# Nanobody substitutions against a Saccharomycetales 4'-phosphopantetheinyl transferase domain-containing protein

The target was a 4'-phosphopantetheinyl transferase domain-containing protein from Saccharomycetales.

Target sequence: MTNHIILGIGTDLIRLSRFTKIIQKNGLSSNYISKFSKRILNEKFELIKFDNFKQKNDINMCSKILTSSWSSKEALFKTLDLKDQKLFNFNQWYKINDINGKPIINNLDYIQSYPNEQFLLTLSDDGDYLTSIVLRIKKV

Starting nanobody (VHH), numbered sequentially along the chain: QLQLVESGGGLVQAGGSLRLSCTASGSTIAMGWFRQGPGKEREFVAYINLKGGKKWYADSVKGRFTISRDNAKNTLYLQMNSLKSEDTAVYYCAAIPDNDPDALVWGKGTRVTVSS

Here is the predicted structure of the unmutated complex.
């Protein structure tokens, strides 16, 4: 029987329209949005999705990608110890779906440093609002 | 719906080689390999961004494994050399389809066993 202890819980609540407005103000193809997306989104798993929908001029999908990634990482950040919060970079963390379609959040460097830790993620949206909840656990 | 079919797993002696294949039924923008060893969480192995061809490897496999893609066959490969017992795992192909921003699609996996 494997036991786990809870090391932290975090939540974030954000409006989808916040990122839509940022994109509309600056233009989807602008240098600002290019730099903004690269700062927030993981190159391997998230930025390539954003760039694919950017190429299709799909503002709604680009906004959804930014919003869900940002919200899940804000929630994740709140679970971390102070030293790891000080080293935090949004684009080192990624949100993907597991084999069952459930969202997970992870960071390859973090897991090498903390191999017994795990993050559980869930998201919910209603209208313009999206919320994320992250649970940080450790296998003992 | 995008489907991924892995092949090439099997039993191999330490120091040996295997090549895994993964054929995708549809268009993808990135593909990669993850693995899950006995009693372990699924871990990243290697990944390729098909838009620019950039490749990433886990530190544990750098220099031993090579990821590649045959675009004409829509097939991803993982060449595994100098295999070690800790490489024993079920290897899963994963891909990002070009039409779903939330999806990472997974294959059923192929078993690799490295014996001493």
């Amino acid at each position: 029987m494997t036991n786990h202890i809870i090391l932290g819980i975090g939540t974030d609540l954000i409006r989808l329209s916040r990122f839509t407005k940022i994109i509309q103000k600056n233009g989807l193809s602008s240098n600002y949005i290019s730099k903004f997306s690269k700062r927030i989104l993981n190159e391997k798993f998230e930025l390539i999705k954003f760039d694919n929908f950017k190429q299709k001029n799909d503002i709604n999908m680009c906004s959804k990608i930014l919003t869900s990634s940002w919200s899940s990482k804000e929630a994740l950040f709140k679970t971390l110890d102070l030293k790891d919060q000080k080293l935090f970079n949004f684009n080192q963390w990624y949100k993907i779906n597991d084999i069952n379609g459930k969202p997970i959040i992870n960071n390859l460097d973090y897991i090498q440093s903390y191999p017994n830790e795990q993050f559980l993620l869930t998201l919910s949206d209603d209208g313009d609002y999206l919320t994320s909840i992250v649970l940080r656990i450790k296998k003992v | 719906q995008l489907q991924l079919v892995e092949s090439g797993g099997g039993l191999v002696q330490a120091g040996g080689s295997l090549r895994l294949s993964c054929t995708a039924s549809g268009s993808t923008i990135a593909m990669g390999w993850f693995r899950q060893g006995p009693g372990k969480e699924r871990e990243f192995v290697a990944y390729i961004n098909l838009k620019g061809g950039k490749k990433w490897y886990a530190d544990s496999v750098k220099g031993r494994f090579t990821i590649s893609r045959d675009n004409a066959k829509n097939t991803l490969y993982l060449q595994m050399n100098s295999l070690k017992s800790e490489d024993t795992a079920v290897y899963y192909c994963a891909a990002i389809p070009d039409n779903d921003p939330d999806a990472l699609v997974w294959g059923k996996g192929t078993r690799v066993t490295v014996s001493s």

Every structure and binding outcome described here was predicted by computation, and none was measured.

## The CDR3 loop and the CDR2 flank

Round 1 tested D100->A in the binder's CDR3 loop. Following this substitution, the binder was predicted to bind about as strongly as the starting design, which remained the baseline. Aspartate and alanine both only grazed target F53, so the carboxylate appeared to contribute little. Next door, binder P101 lost its packing against target F53, M61 and I65 at no evident net cost.

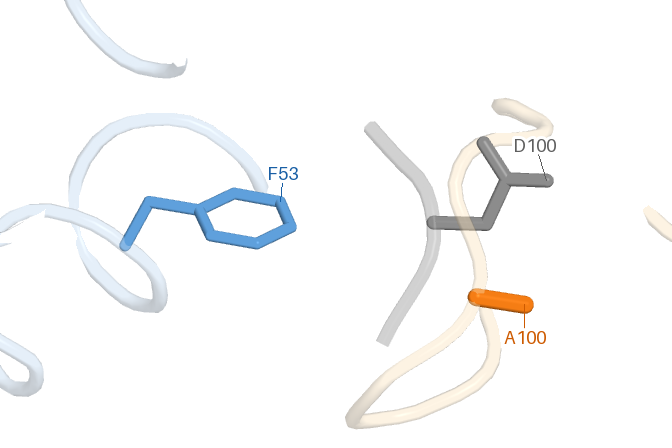
D100->A near target F53, with the old side chain in gray, the new one in orange and the target in blue. Each close-up shows one of several predicted models, with close polar atoms joined by dashes; the text goes by what most predictions agree on, which may be fewer bonds.

Round 2 tested W56->Y, just past CDR2. In models of the complex, this variant bound far less favorably than the baseline, and it was dropped. The tryptophan had rested against target E43 and K44, whereas the tyrosine variant could not be placed reliably on the target. Glutamate and lysine carry their charges on nonpolar stems, which a broad indole ring may cover better than a smaller phenol.

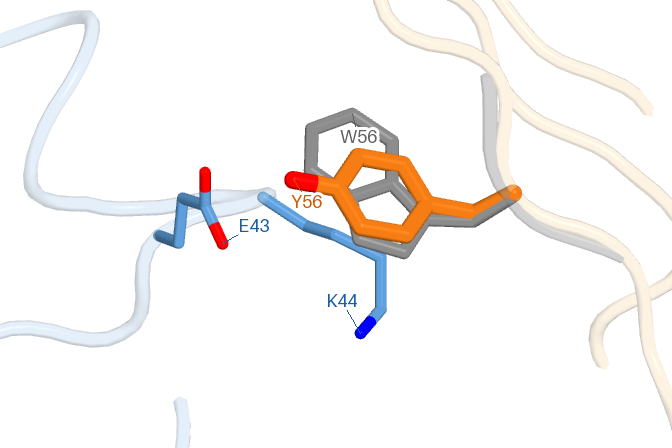
W56->Y laid onto the earlier design's pose, beside target E43 and K44.

Round 3 tested D102->H in CDR3. With histidine there, the binder was predicted to hold the target far less firmly, so aspartate stayed. D102 had hydrogen-bonded through its backbone to target N97, and the variant gave no trustworthy binding geometry. Histidine has the same backbone atoms, so that bond did not explain the result. A small acidic residue may have suited the loop's shape, or the nearby target K49 and K95, better than a bulky ring.

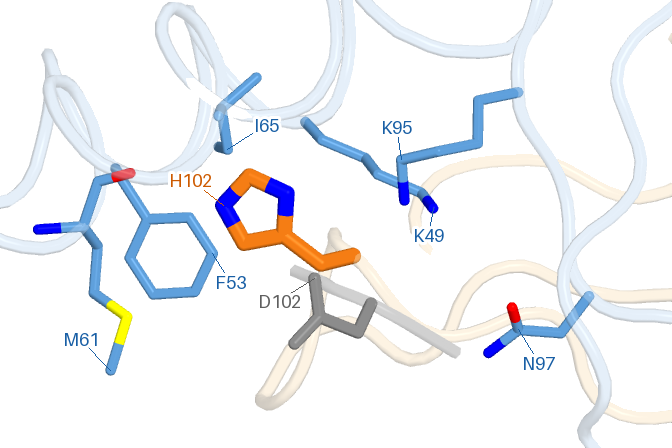
D102->H laid onto the earlier design's pose, among target K49, F53, M61, I65, K95 and N97.

## CDR1 and the target helix

Round 4 tested I29->N in CDR1. Computationally, this binder bound very unfavorably compared with the baseline, and it was set aside. The isoleucine had packed against I48 and N52 on a target helix, but with asparagine the binder's position became uncertain. The two side chains are not far apart in size, so the likely problem was a polar amide in a place that called for hydrocarbon.

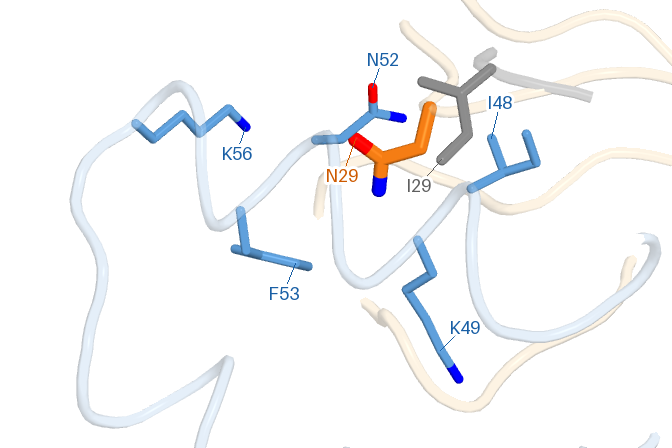
I29->N with target I48, K49, N52, F53 and K56.

## The middle of CDR3

Round 5 tested D100->S. The substitution was predicted to be beneficial relative to the baseline, and it was carried forward. Aspartate had brushed target F53, while serine kept no consistent contact with the target. Elsewhere, binder D98 gained a salt bridge with target K56, binder L104 replaced binder D102 as the backbone hydrogen-bond partner of target N97, and binder P101 came off target I65.

Alanine had also removed the charge at position 100 without helping, so charge removal alone was an unlikely explanation. Serine's small polar side chain may have favored a loop shape that presented its neighbors better.

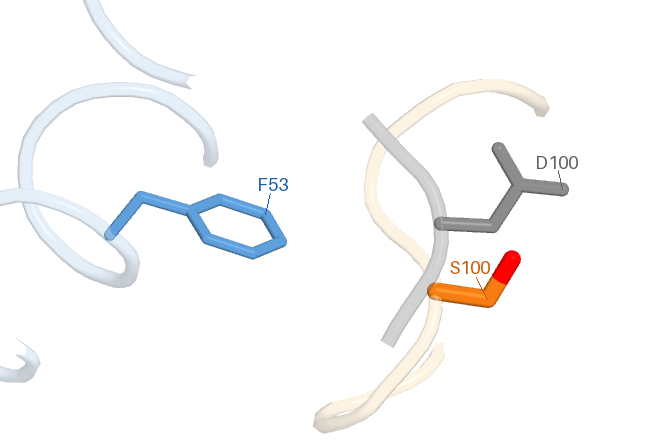
D100->S near target F53.

Round 6 tested A103->G on the baseline carrying S100. Following this substitution, the binder was predicted to bind more strongly, and it became the new baseline. Both alanine and glycine made only glancing contact with target K49 and N97, so the contacts did not account for the gain. Glycine can adopt backbone angles that are strained for other residues, which might have eased the loop's fit.

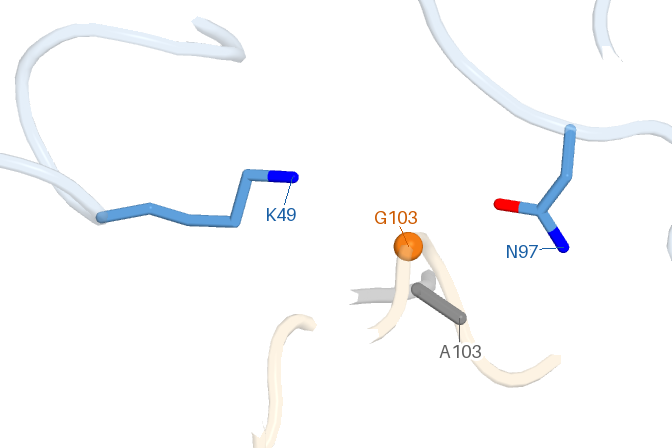
A103->G near target K49 and N97.

## The surface facing target E43 to I48

Round 7 tested Y47->R, on the binder strand leading into CDR2. In the modelled complex, this variant bound far less favorably than the baseline, and it was not kept. The tyrosine had lain against target K44 and F45 and hydrogen-bonded to the backbone of that lysine. No dependable arrangement emerged with arginine. A flexible, positively charged chain was probably a poor replacement for an aromatic ring, particularly beside a target lysine.

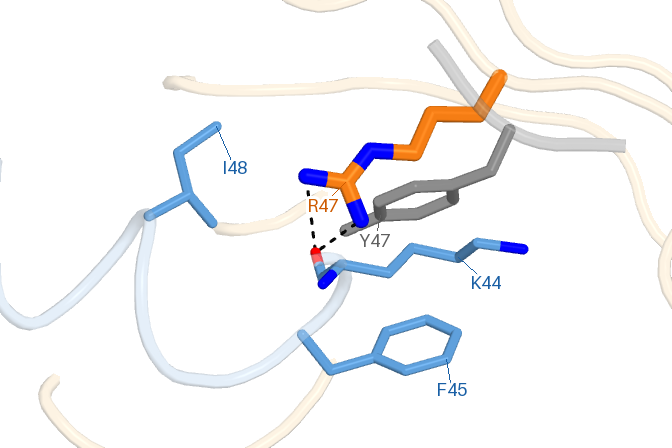
Y47->R with target K44, F45 and I48.

Round 8 tested W56->Y again, now alongside S100 and G103. With tyrosine, the binder was predicted to hold the target less firmly, and tryptophan was retained. This time the contacts could be compared. The tyrosine still packed against target K44 but met target E43 with a hydrogen bond in place of tryptophan's packing, and the salt bridge from binder D98 to target K56 disappeared. The penalty was milder than in round 2, but both rounds suggested that this patch preferred the larger ring, even over an added hydrogen bond.

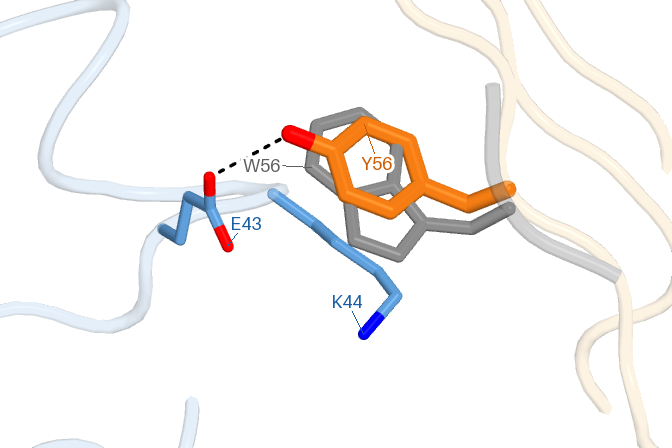
W56->Y beside target E43 and K44.

Round 9 tested A30->V in CDR1. Computationally, the binder carrying valine bound far worse than the baseline, which stayed as it was. Alanine had only just reached target I48, whereas valine packed against it, and binder F34 lost its contact with target I96. The branched side chain may have propped the surfaces apart, gaining a local contact at the expense of the wider fit.

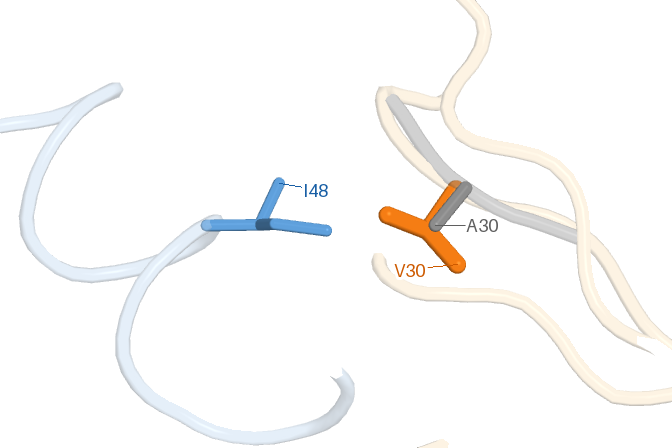
A30->V beside target I48.

Round 10 tested N49->F in CDR2. The substitution was predicted to be roughly neutral for binding, and it was not adopted. Asparagine had packed against target I48, and phenylalanine extended that contact to target E43 and K44, while binder D98 lost its salt bridge to target K56. These changes may have offset each other, or neither may have mattered much. The position had room for an aromatic ring but showed no need for one.

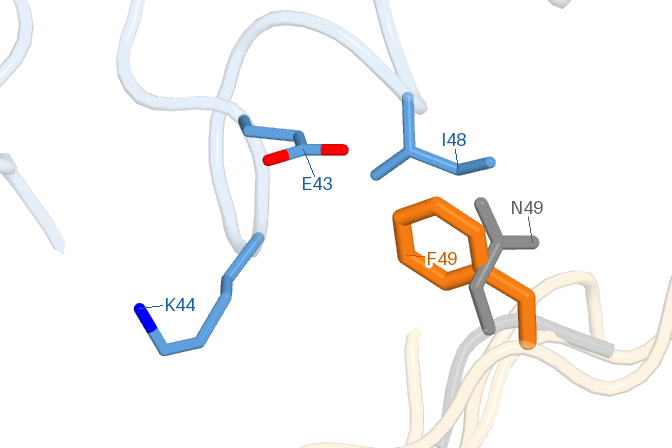
N49->F with target E43, K44 and I48.

## The CDR3 and CDR2 loops

Round 11 tested G103->S. Following this substitution, the binder was predicted to bind more weakly, so glycine stayed. Serine skimmed target K49 and N97 just as glycine had, but binder W106 lost a hydrogen bond to the backbone of target D98. Glycine had now outperformed both alanine and serine with the same local contacts. This pointed to a preference for backbone freedom, or for having no side chain at all.

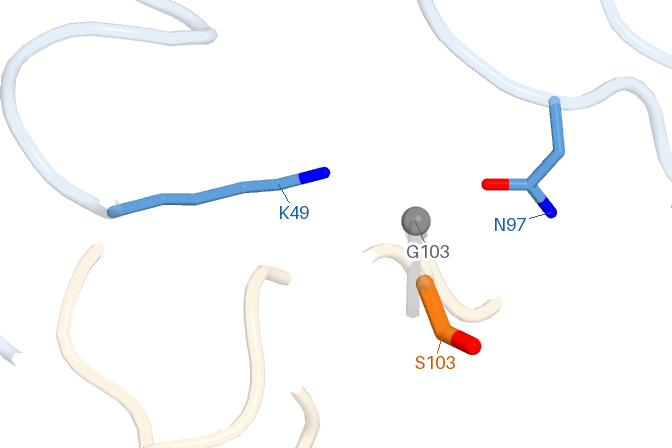
G103->S near target K49 and N97.

Round 12 tested K51->T in CDR2. In models of the complex, the variant bound less favorably than the baseline, and it was dropped. The lysine had hydrogen-bonded to target Q55, while threonine, probably too short to span the gap, made no lasting target contact. The salt bridge between binder D98 and target K56 was also lost. New packing appeared between binder I29 and target K49, binder K54 and target E43, and binder P101 and target I65, but it apparently did not compensate.

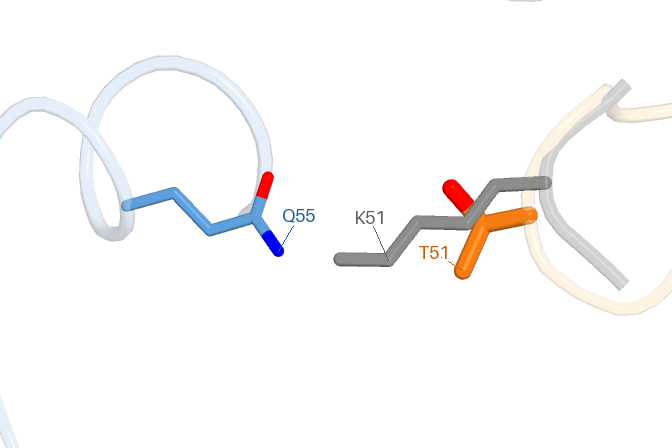
K51->T near target Q55.

Round 13 tested P101->D in CDR3. With aspartate, the binder was predicted to hold the target about as firmly, and the baseline kept its proline. Proline had rested on target F53 and M61, while aspartate retained only the M61 contact, so the ring seemed dispensable. The hydrogen bond from binder W106 to the backbone of target D98 vanished here too, suggesting that its loss alone had not caused the decline in round 11.

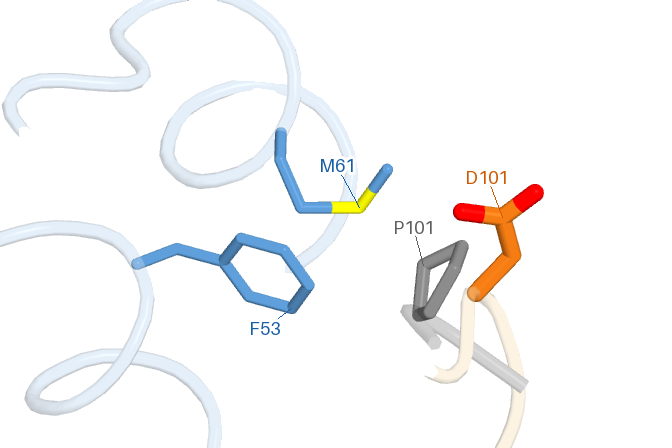
P101->D with target F53 and M61.

Round 14 tested I96->L near the start of the binder's CDR3. Computationally, the binder carrying leucine bound favorably compared with the baseline, and it took over that role. Isoleucine had packed against target F45 and K49, whereas leucine packed against target I48 and K49. Binder A30 and W56 also settled against target I48. Leucine is the same size as isoleucine but branches farther from the backbone, and that shape may have let the binder close more snugly around target I48.

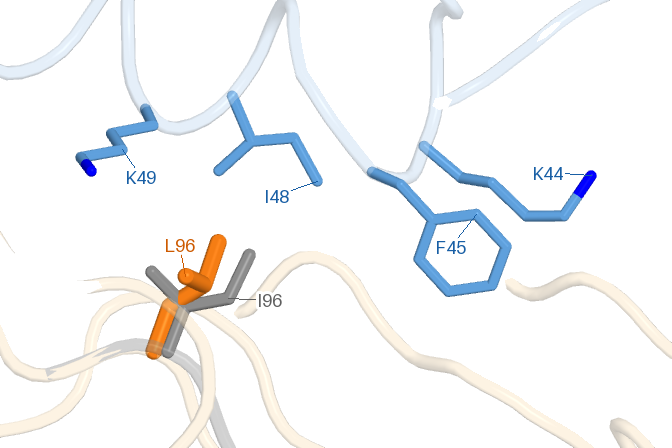
Binder I96->L with target K44, F45, I48 and K49.

Round 15 tested G52->N in the binder's CDR2. The substitution was predicted to be about neutral relative to the new baseline, and it was not carried forward. Neither glycine nor asparagine engaged the target persistently, consistent with a position outside the binding surface.

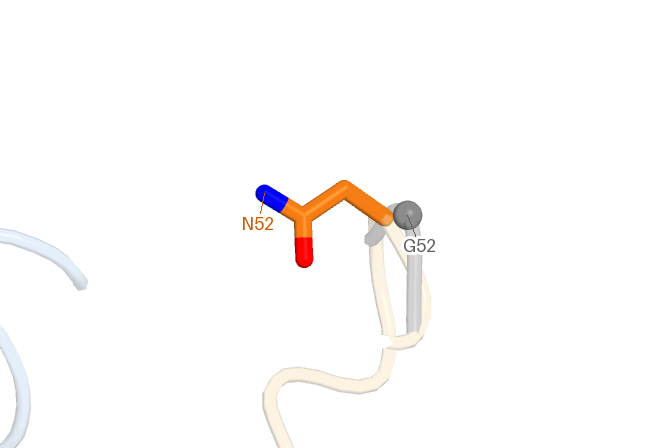
Binder G52->N, with no target residue close enough to be drawn.

## The whole interface

The best design in the series carried I96->L + D100->S + A103->G. Its predicted binding was far better than that of the starting design, and its interface was modelled with confidence.

Final sequence: QLQLVESGGGLVQAGGSLRLSCTASGSTIAMGWFRQGPGKEREFVAYINLKGGKKWYADSVKGRFTISRDNAKNTLYLQMNSLKSEDTAVYYCAALPDNSPDGLVWGKGTRVTVSS

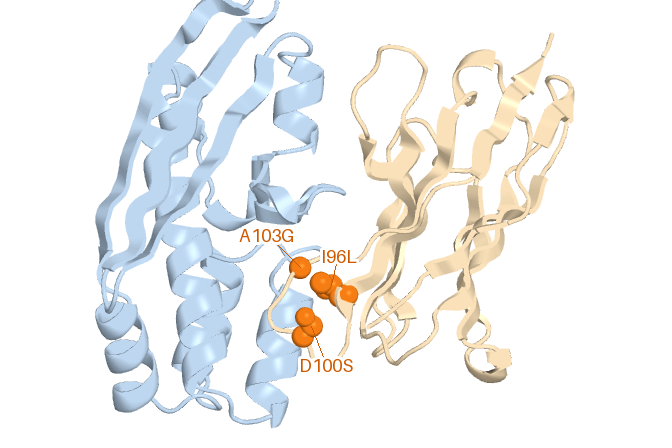
The whole final complex, with the target in pale blue, the binder in pale orange and the substitutions I96->L + D100->S + A103->G as orange spheres.

The predictions favored a binder that covered the target from E43 to N52 with closely fitted nonpolar and aromatic side chains. Binder I29, a small A30 and L96 gathered around target I48. Binder Y47 lay on target K44 and F45, and the broad ring of binder W56 spanned target E43, K44 and I48. The binder's framework residues F34 and F44 added packing on target F45, while binder K54 and E41 formed salt bridges with target E43 and K139, respectively, though none of these positions was varied.

In CDR3, the predictions favored serine at 100, aspartate at 102 and glycine at 103, probably in part for the loop shape they allowed. That loop hydrogen-bonded through its backbone to target K49, N52, K56 and N97, paired binder D98 with target K56, and led into binder W106, which rested on target D98 and I99.

Among the substitutions tried, binder positions 49, 52 and 101 tolerated change without predicted benefit. The predictions argued against a polar amide at binder position 29, added bulk at 30, arginine at 47, a short threonine at 51, a smaller ring at 56, histidine at 102 and even a small side chain at 103. Overall, they favored well-matched side-chain shapes over simply adding contacts.